Designing a minibinder against a DUF1918 domain

A tryptophan on a strand of the target sits where a hydrophobic patch meets loops rich in serine and histidine. The target is a DUF1918 domain-containing protein from Actinomycetes, possibly just one domain of it, and the binder is a helical protein of 80 residues. All structures and binding outcomes here are computed rather than measured.

Target sequence: MRRFVLERTVDHSGVSGTGTVVDGVEFSNGQVVMQWRGPYPSVVIWPDLDMAMTVHGHGDDTRVRWLDPK

Starting design: MKKLTKKQIQEILDELGELIAEAFPDIPQAQEQYEKLKKKEPDALSLLDVIGRFIDRAMSNGLDASNFFKLFKKLKRLAQ

Predicted complex (target, then binder):
């Protein structure tokens, strides 16, 4: 299991914020749990991080920073 | 990313508003977020972020997110 954060340089909507916007955990099967920070928090499970990033990546505006080694 | 016309933006907003009302009829924070988005004269990127957050919310609540996904993909195509 590996901890990560999502970091953003731009808040396109005024909803998601900048800096560290998500706290995340990847499990050994590839599933991720993501908790959004800020005024509209939520907790979501994605089948894997790649699928989550197809929606939330916004090109280079959002990047993954791993807090734990492989 | 292409700039969308005002008409294209309004169409996406109208569709999003309908999906939110259907999926989250008793959750005032969902409508509040949508109304704030409308007031800011959103562009494609701001709409993609908000629709993406509603995908997450639908999934978090055990709801079918497929119509939010369809709207997300439609907008990405228009802004390509």
């Amino acid at each position: 299991m590996r901890r990560f954060v999502l970091e953003r340089t731009v808040d396109h909507s005024g909803v998601s914020g900048t800096g560290t916007v998500v706290d995340g955990v990847e499990f050994s099967n590839g599933q991720v749990v993501m908790q959004w920070r800020g005024p509209y928090p939520s907790v979501v499970i994605w089948p894997d991080l790649d699928m989550a990033m197809t929606v939330h990546g916004h090109g280079d505006d959002t990047r993954v920073r791993w807090l734990d080694p492989k | 990313m292409k700039k969308l016309t005002k008409k294209q933006i309004q169409e996406i907003l109208d569709e999003l508003g309908e999906l939110i009302a259907e999926a989250f009829p008793d959750i005032p924070q969902a409508q509040e977020q949508y109304e704030k988005l409308k007031k800011k004269e959103p562009d494609a990127l701001s709409l993609l972020d908000v629709i993406g957050r509603f995908i997450d919310r639908a999934m978090s609540n055990g709801l079918d997110a497929s119509n939010f996904f369809k709207l997300f993909k439609k907008l990405k195509r228009l802004a390509q």

That tryptophan is target W46. At the start, binder helix 3 runs across the site from target H12 and S13 to W36 and W46. Helix 2 meets target V15 and Y40, and helix 4 rests on target W46 and V55. All mutations are in the binder.

The first variant has M to S at position 59 in helix 3, where methionine lies against target V44 and W46. Under this mutation, predicted binding is worse. Serine only grazes V44 and is probably too short and polar to cover the patch, so the starting design stays.

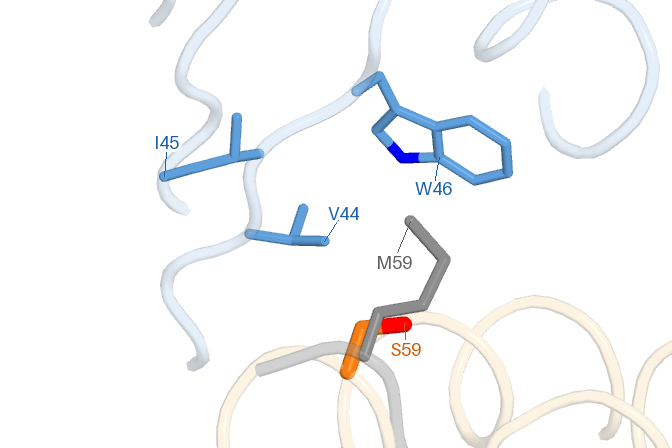
M to S at position 59 near target V44 and W46, with the old side chain gray, the new one orange and target residues blue. Here and below, any dashes link polar atoms that lie close in one sampled model; the description keeps to bonds found in a majority of the models.

Next is S to G at position 46 in helix 3, where serine rests on target H12 and S13. As a variant of the starting design, this is a stronger predicted binder, and it becomes the best design so far. Glycine hardly meets either residue, but binder E32, L37 and K40 now reach target Y40, S13 and G14, respectively. Removing the side chain may let the target loop settle closer to helix 2.

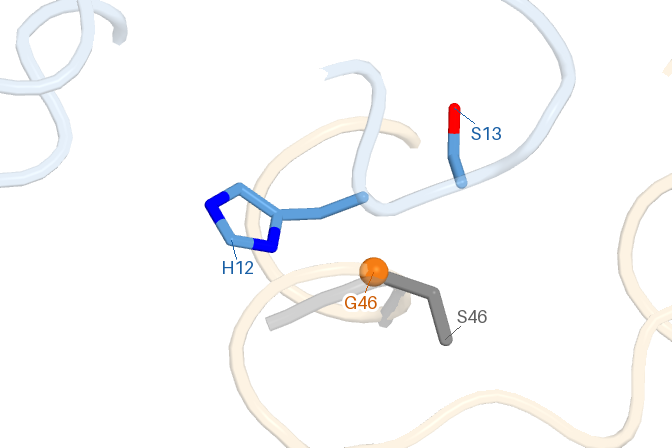
S to G at position 46, beside target H12 and S13.

F to H at position 72 replaces a helix 4 ring that contacts target V55. By the model's reckoning, this variant is a far weaker binder than the best design so far. Histidine only brushes target T54 and V55, and the binder sits differently, suggesting that the nonpolar ring helps hold its orientation.

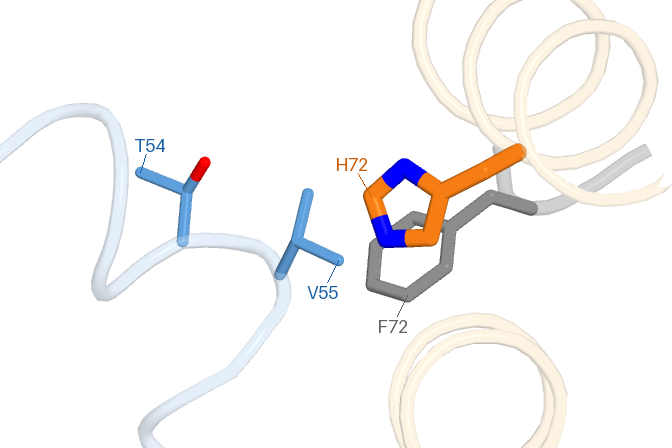
F to H at position 72, beside target T54 and V55.

D to H at position 43 alters a loop residue in marginal contact with target H12. Under this mutation, computed binding is far worse. The variant cannot be placed on the target with confidence, so its contacts offer no explanation. Aspartate might stabilize the turn into helix 3.

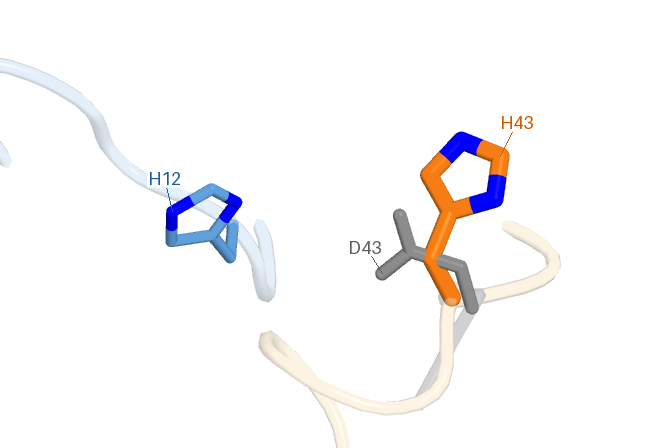
D to H at position 43 near target H12, with the variant overlaid on the earlier design's pose.

E to M at position 32 changes a helix 2 glutamate lying against target Y40. As a variant of the best design so far, it is expected to bind more weakly. Methionine makes little contact with the ring, so its extra hydrophobicity apparently goes unused.

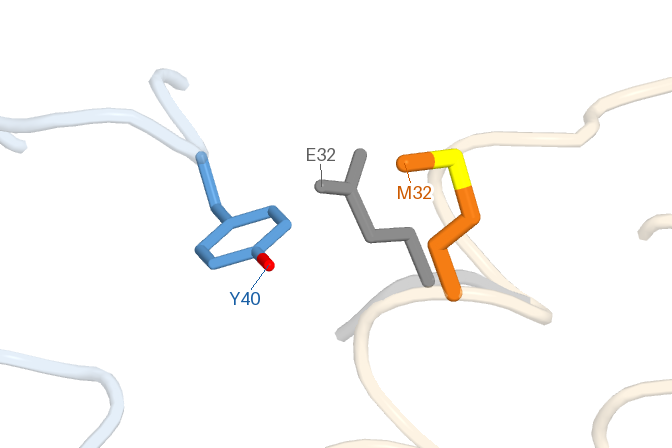
E to M at position 32, beside target Y40.

D to A at position 49 replaces a helix 3 aspartate that forms a salt bridge with target R8 and hydrogen bonds with target S13 and S16, though it lies near the like charge of target D11. By the model's reckoning, the variant binds far more weakly. Alanine rests on target H12 and S13, and binder Q29 and K36 gain contacts with target Y40. The lost polar network seems to outweigh these gains and any relief from repulsion.

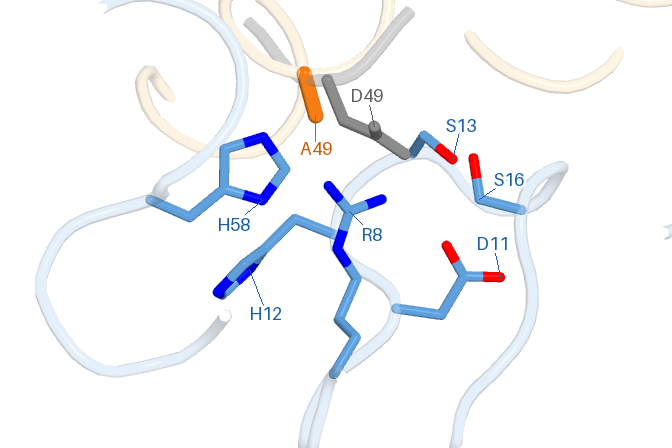
D to A at position 49, among target R8, D11, H12, S13 and S16.

V to L at position 50 lengthens a helix 3 side chain that touches target V15. Under this mutation, modelled binding is worse. Leucine only skims target S13 and V15, although binder R53 and K76 gain hydrogen bonds to the backbone of target V15 and T54, respectively. The compact valine probably fits the loop more snugly.

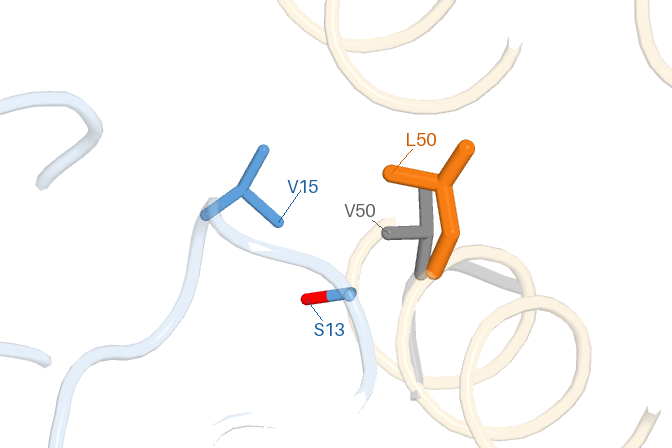
V to L at position 50, beside target S13 and V15.

R to Y at position 53 replaces a helix 3 arginine that lies on target W36 and hydrogen-bonds to target S16 and the Y40 backbone. As a variant of the best design so far, it is predicted to bind about equally well, and it is not carried forward. Tyrosine keeps the W36 contact and the backbone bond, trading the S16 bond for packing against Y40. Contacts elsewhere are both gained and lost, and the changes plausibly cancel.

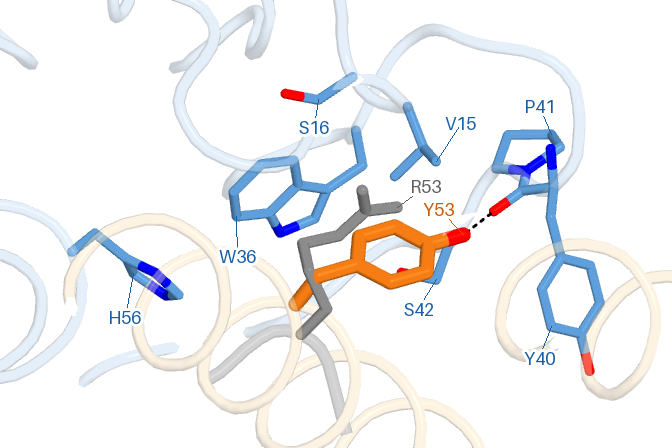
R to Y at position 53, among target S16, W36 and Y40.

L to E at position 37 puts a charge where a helix 2 leucine meets target S13. By the model's reckoning, this variant is a much weaker binder. Glutamate scarcely reaches S13, binder E32 and K40 lose their packing, and binder D56 loses its hydrogen bond to target W46. Such scattered losses suggest that leucine helps seat the helices.

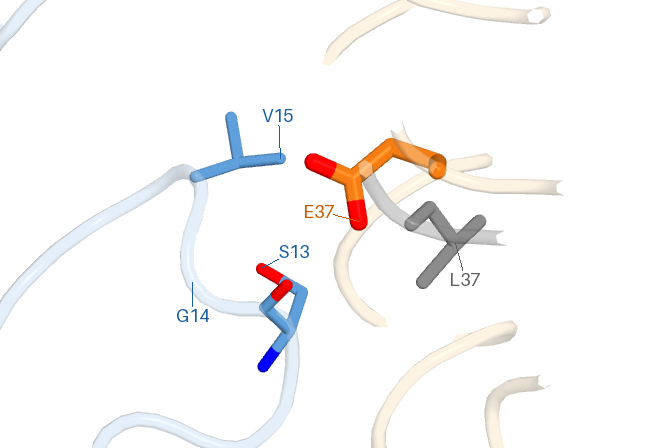
L to E at position 37, beside target S13, G14 and V15.

K to L at position 40 changes a helix 2 lysine resting on target G14. Under this mutation, predicted binding is worse. Leucine still touches G14, but binder L37 loses contact with target S13. A branched side chain may accommodate the loop less easily than flexible lysine does.

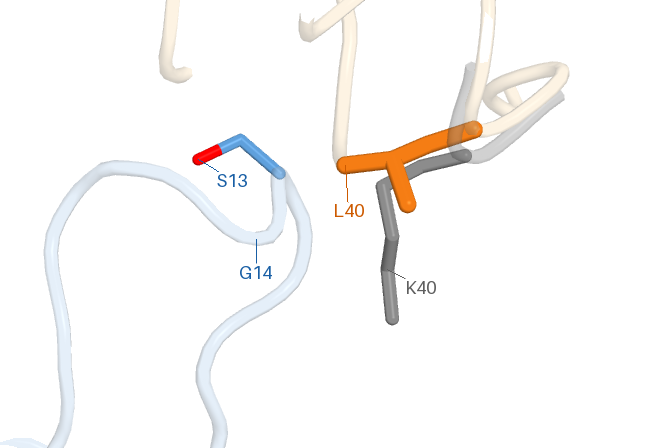
K to L at position 40, beside target S13 and G14.

D to N at position 56 neutralizes a helix 3 aspartate that hydrogen-bonds to target W36, W46 and H56 and touches target V44. As a variant of the best design so far, it is a far weaker computed binder. Asparagine keeps the V44 contact and the H56 bond but loses the bonds to the tryptophans. Their ring NH groups need acceptors, so replacing a carboxylate oxygen with a donor NH2 likely spoils the match.

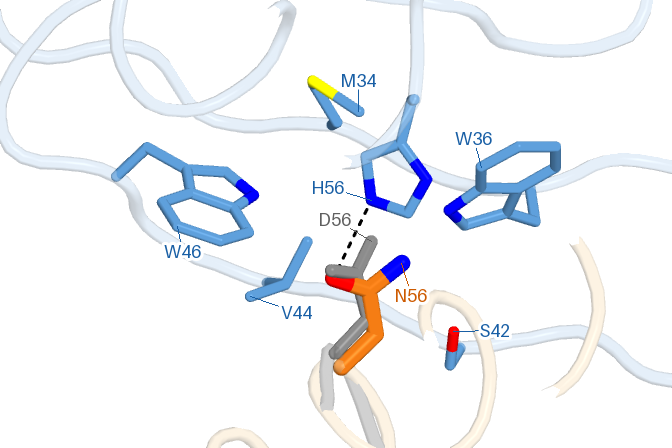
D to N at position 56, among target W36, V44, W46 and H56.

K to M at position 36 replaces a helix 2 lysine that hydrogen-bonds to the backbone of target G14 and lies along target V15 and Y40. By the model's reckoning, the variant binds more weakly. Methionine retains only the V15 contact, and binder Q33 comes away from V15. The amino tip probably helps position this side chain between the target's loops.

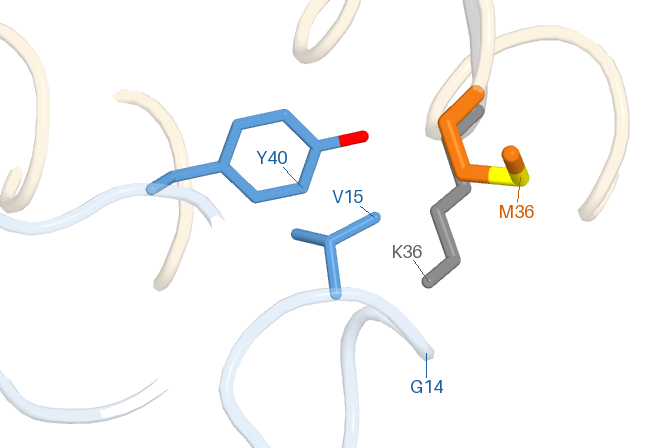
K to M at position 36, among target G14, V15 and Y40.

L to R at position 37 gives a positive charge to the helix 2 position that touches target S13. Under this mutation, modelled binding is far worse. Arginine meets target V15 instead, and binder E32 and K40 again lose their packing. With either charge faring badly, the position appears to need leucine's nonpolar character or its shape.

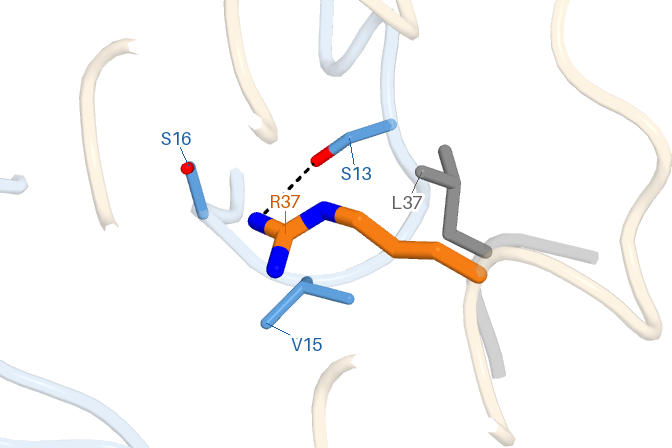
L to R at position 37, beside target S13, V15 and S16.

E to F at position 32 puts an aromatic ring where glutamate contacts target Y40. As a variant of the best design so far, it is a weaker predicted binder. Phenylalanine, like methionine, hardly engages Y40, which suggests that a polar side chain suits this spot better.

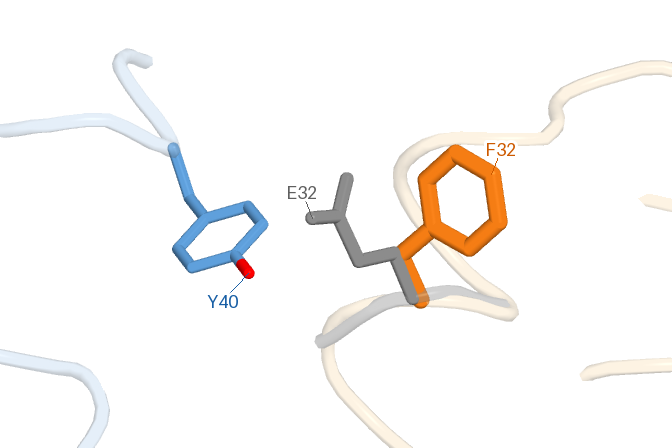
E to F at position 32, beside target Y40.

L to E at position 45 changes a helix 3 leucine lying against target H12. By the model's reckoning, this variant is a stronger binder, and it becomes the best design so far, retaining glycine at position 46. Glutamate keeps the H12 contact and adds a hydrogen bond to target H58. Its carbon chain seems to supply the packing while its carboxylate gives histidine a polar partner.

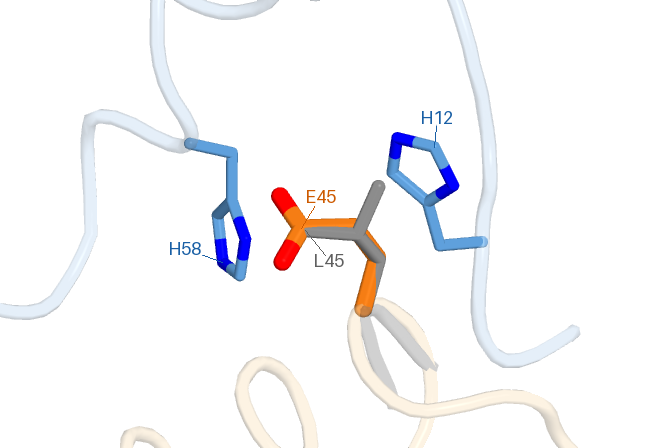
L to E at position 45, beside target H12 and H58.

I to D at position 27 alters a loop residue with no consistent target contact. Under this mutation, computed binding is better, and the variant becomes the best design so far. Aspartate makes no lasting contact either, but binder E32 gains a hydrogen bond to target Y40 while binder K36 loses its bond to the backbone of target G14. The benefit is presumably indirect, perhaps through the placement of helix 2.

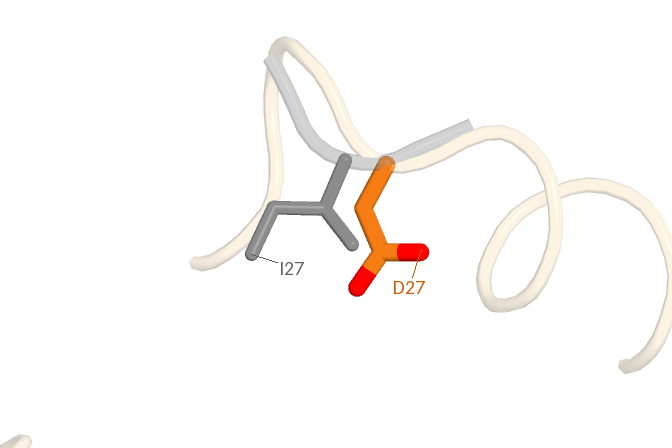
I to D at position 27, with no target residue near enough to be drawn.

E to Q at position 45 neutralizes the glutamate that touches target H12 and hydrogen-bonds to target H58. As a variant of the best design so far, it is expected to bind far more weakly. Glutamine keeps those interactions, so local contacts do not explain the drop. Farther away, binder E32 loses target Y40 and binder Q33 loses target V15. Since glutamate outperforms both leucine and glutamine, its negative charge may be what matters.

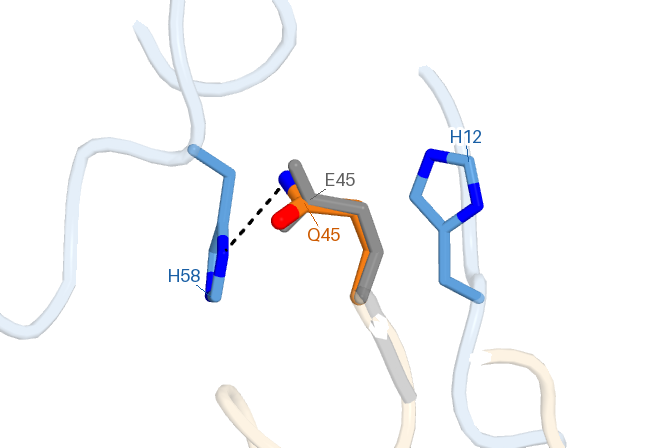
E to Q at position 45, beside target H12 and H58.

The best design overall combines S to G at position 46, L to E at position 45 and I to D at position 27. It is predicted to bind far better than the start, and its interface is modelled with confidence.

Final design: MKKLTKKQIQEILDELGELIAEAFPDDPQAQEQYEKLKKKEPDAEGLLDVIGRFIDRAMSNGLDASNFFKLFKKLKRLAQ

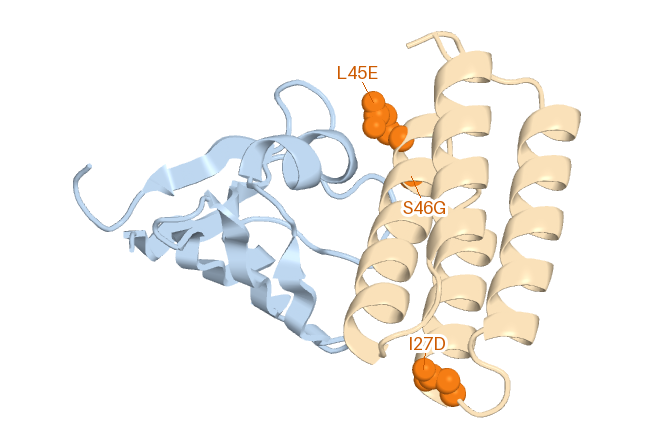
The whole final complex, with the target pale blue, the binder pale orange and side chains that differ from the start as orange spheres.

The predictions favor a binder whose helix 3 presents carboxylates to the target's polar groups: D56 to target W36, W46 and H56, D49 to target R8, S13 and S16, and E45 to target H12 and H58. Beside these they favor nonpolar cover, with binder M59 on target V44 and W46, F72 on target V55, V50 on target V15 and L37 on target S13. Glycine is preferred to serine at binder position 46, and either arginine or tyrosine serves at position 53.

Along helix 2, the predictions favor the long, charged E32, K36 and K40 facing target Y40 and the loop around target G14, with aspartate at position 27 in the binder's preceding loop. They disfavor the hydrophobic replacements tried at those helix 2 positions, a charge at position 37, the larger leucine at position 50, polar side chains at positions 59 and 72, and neutralizing the interface carboxylates of helix 3, even with a similarly shaped amide.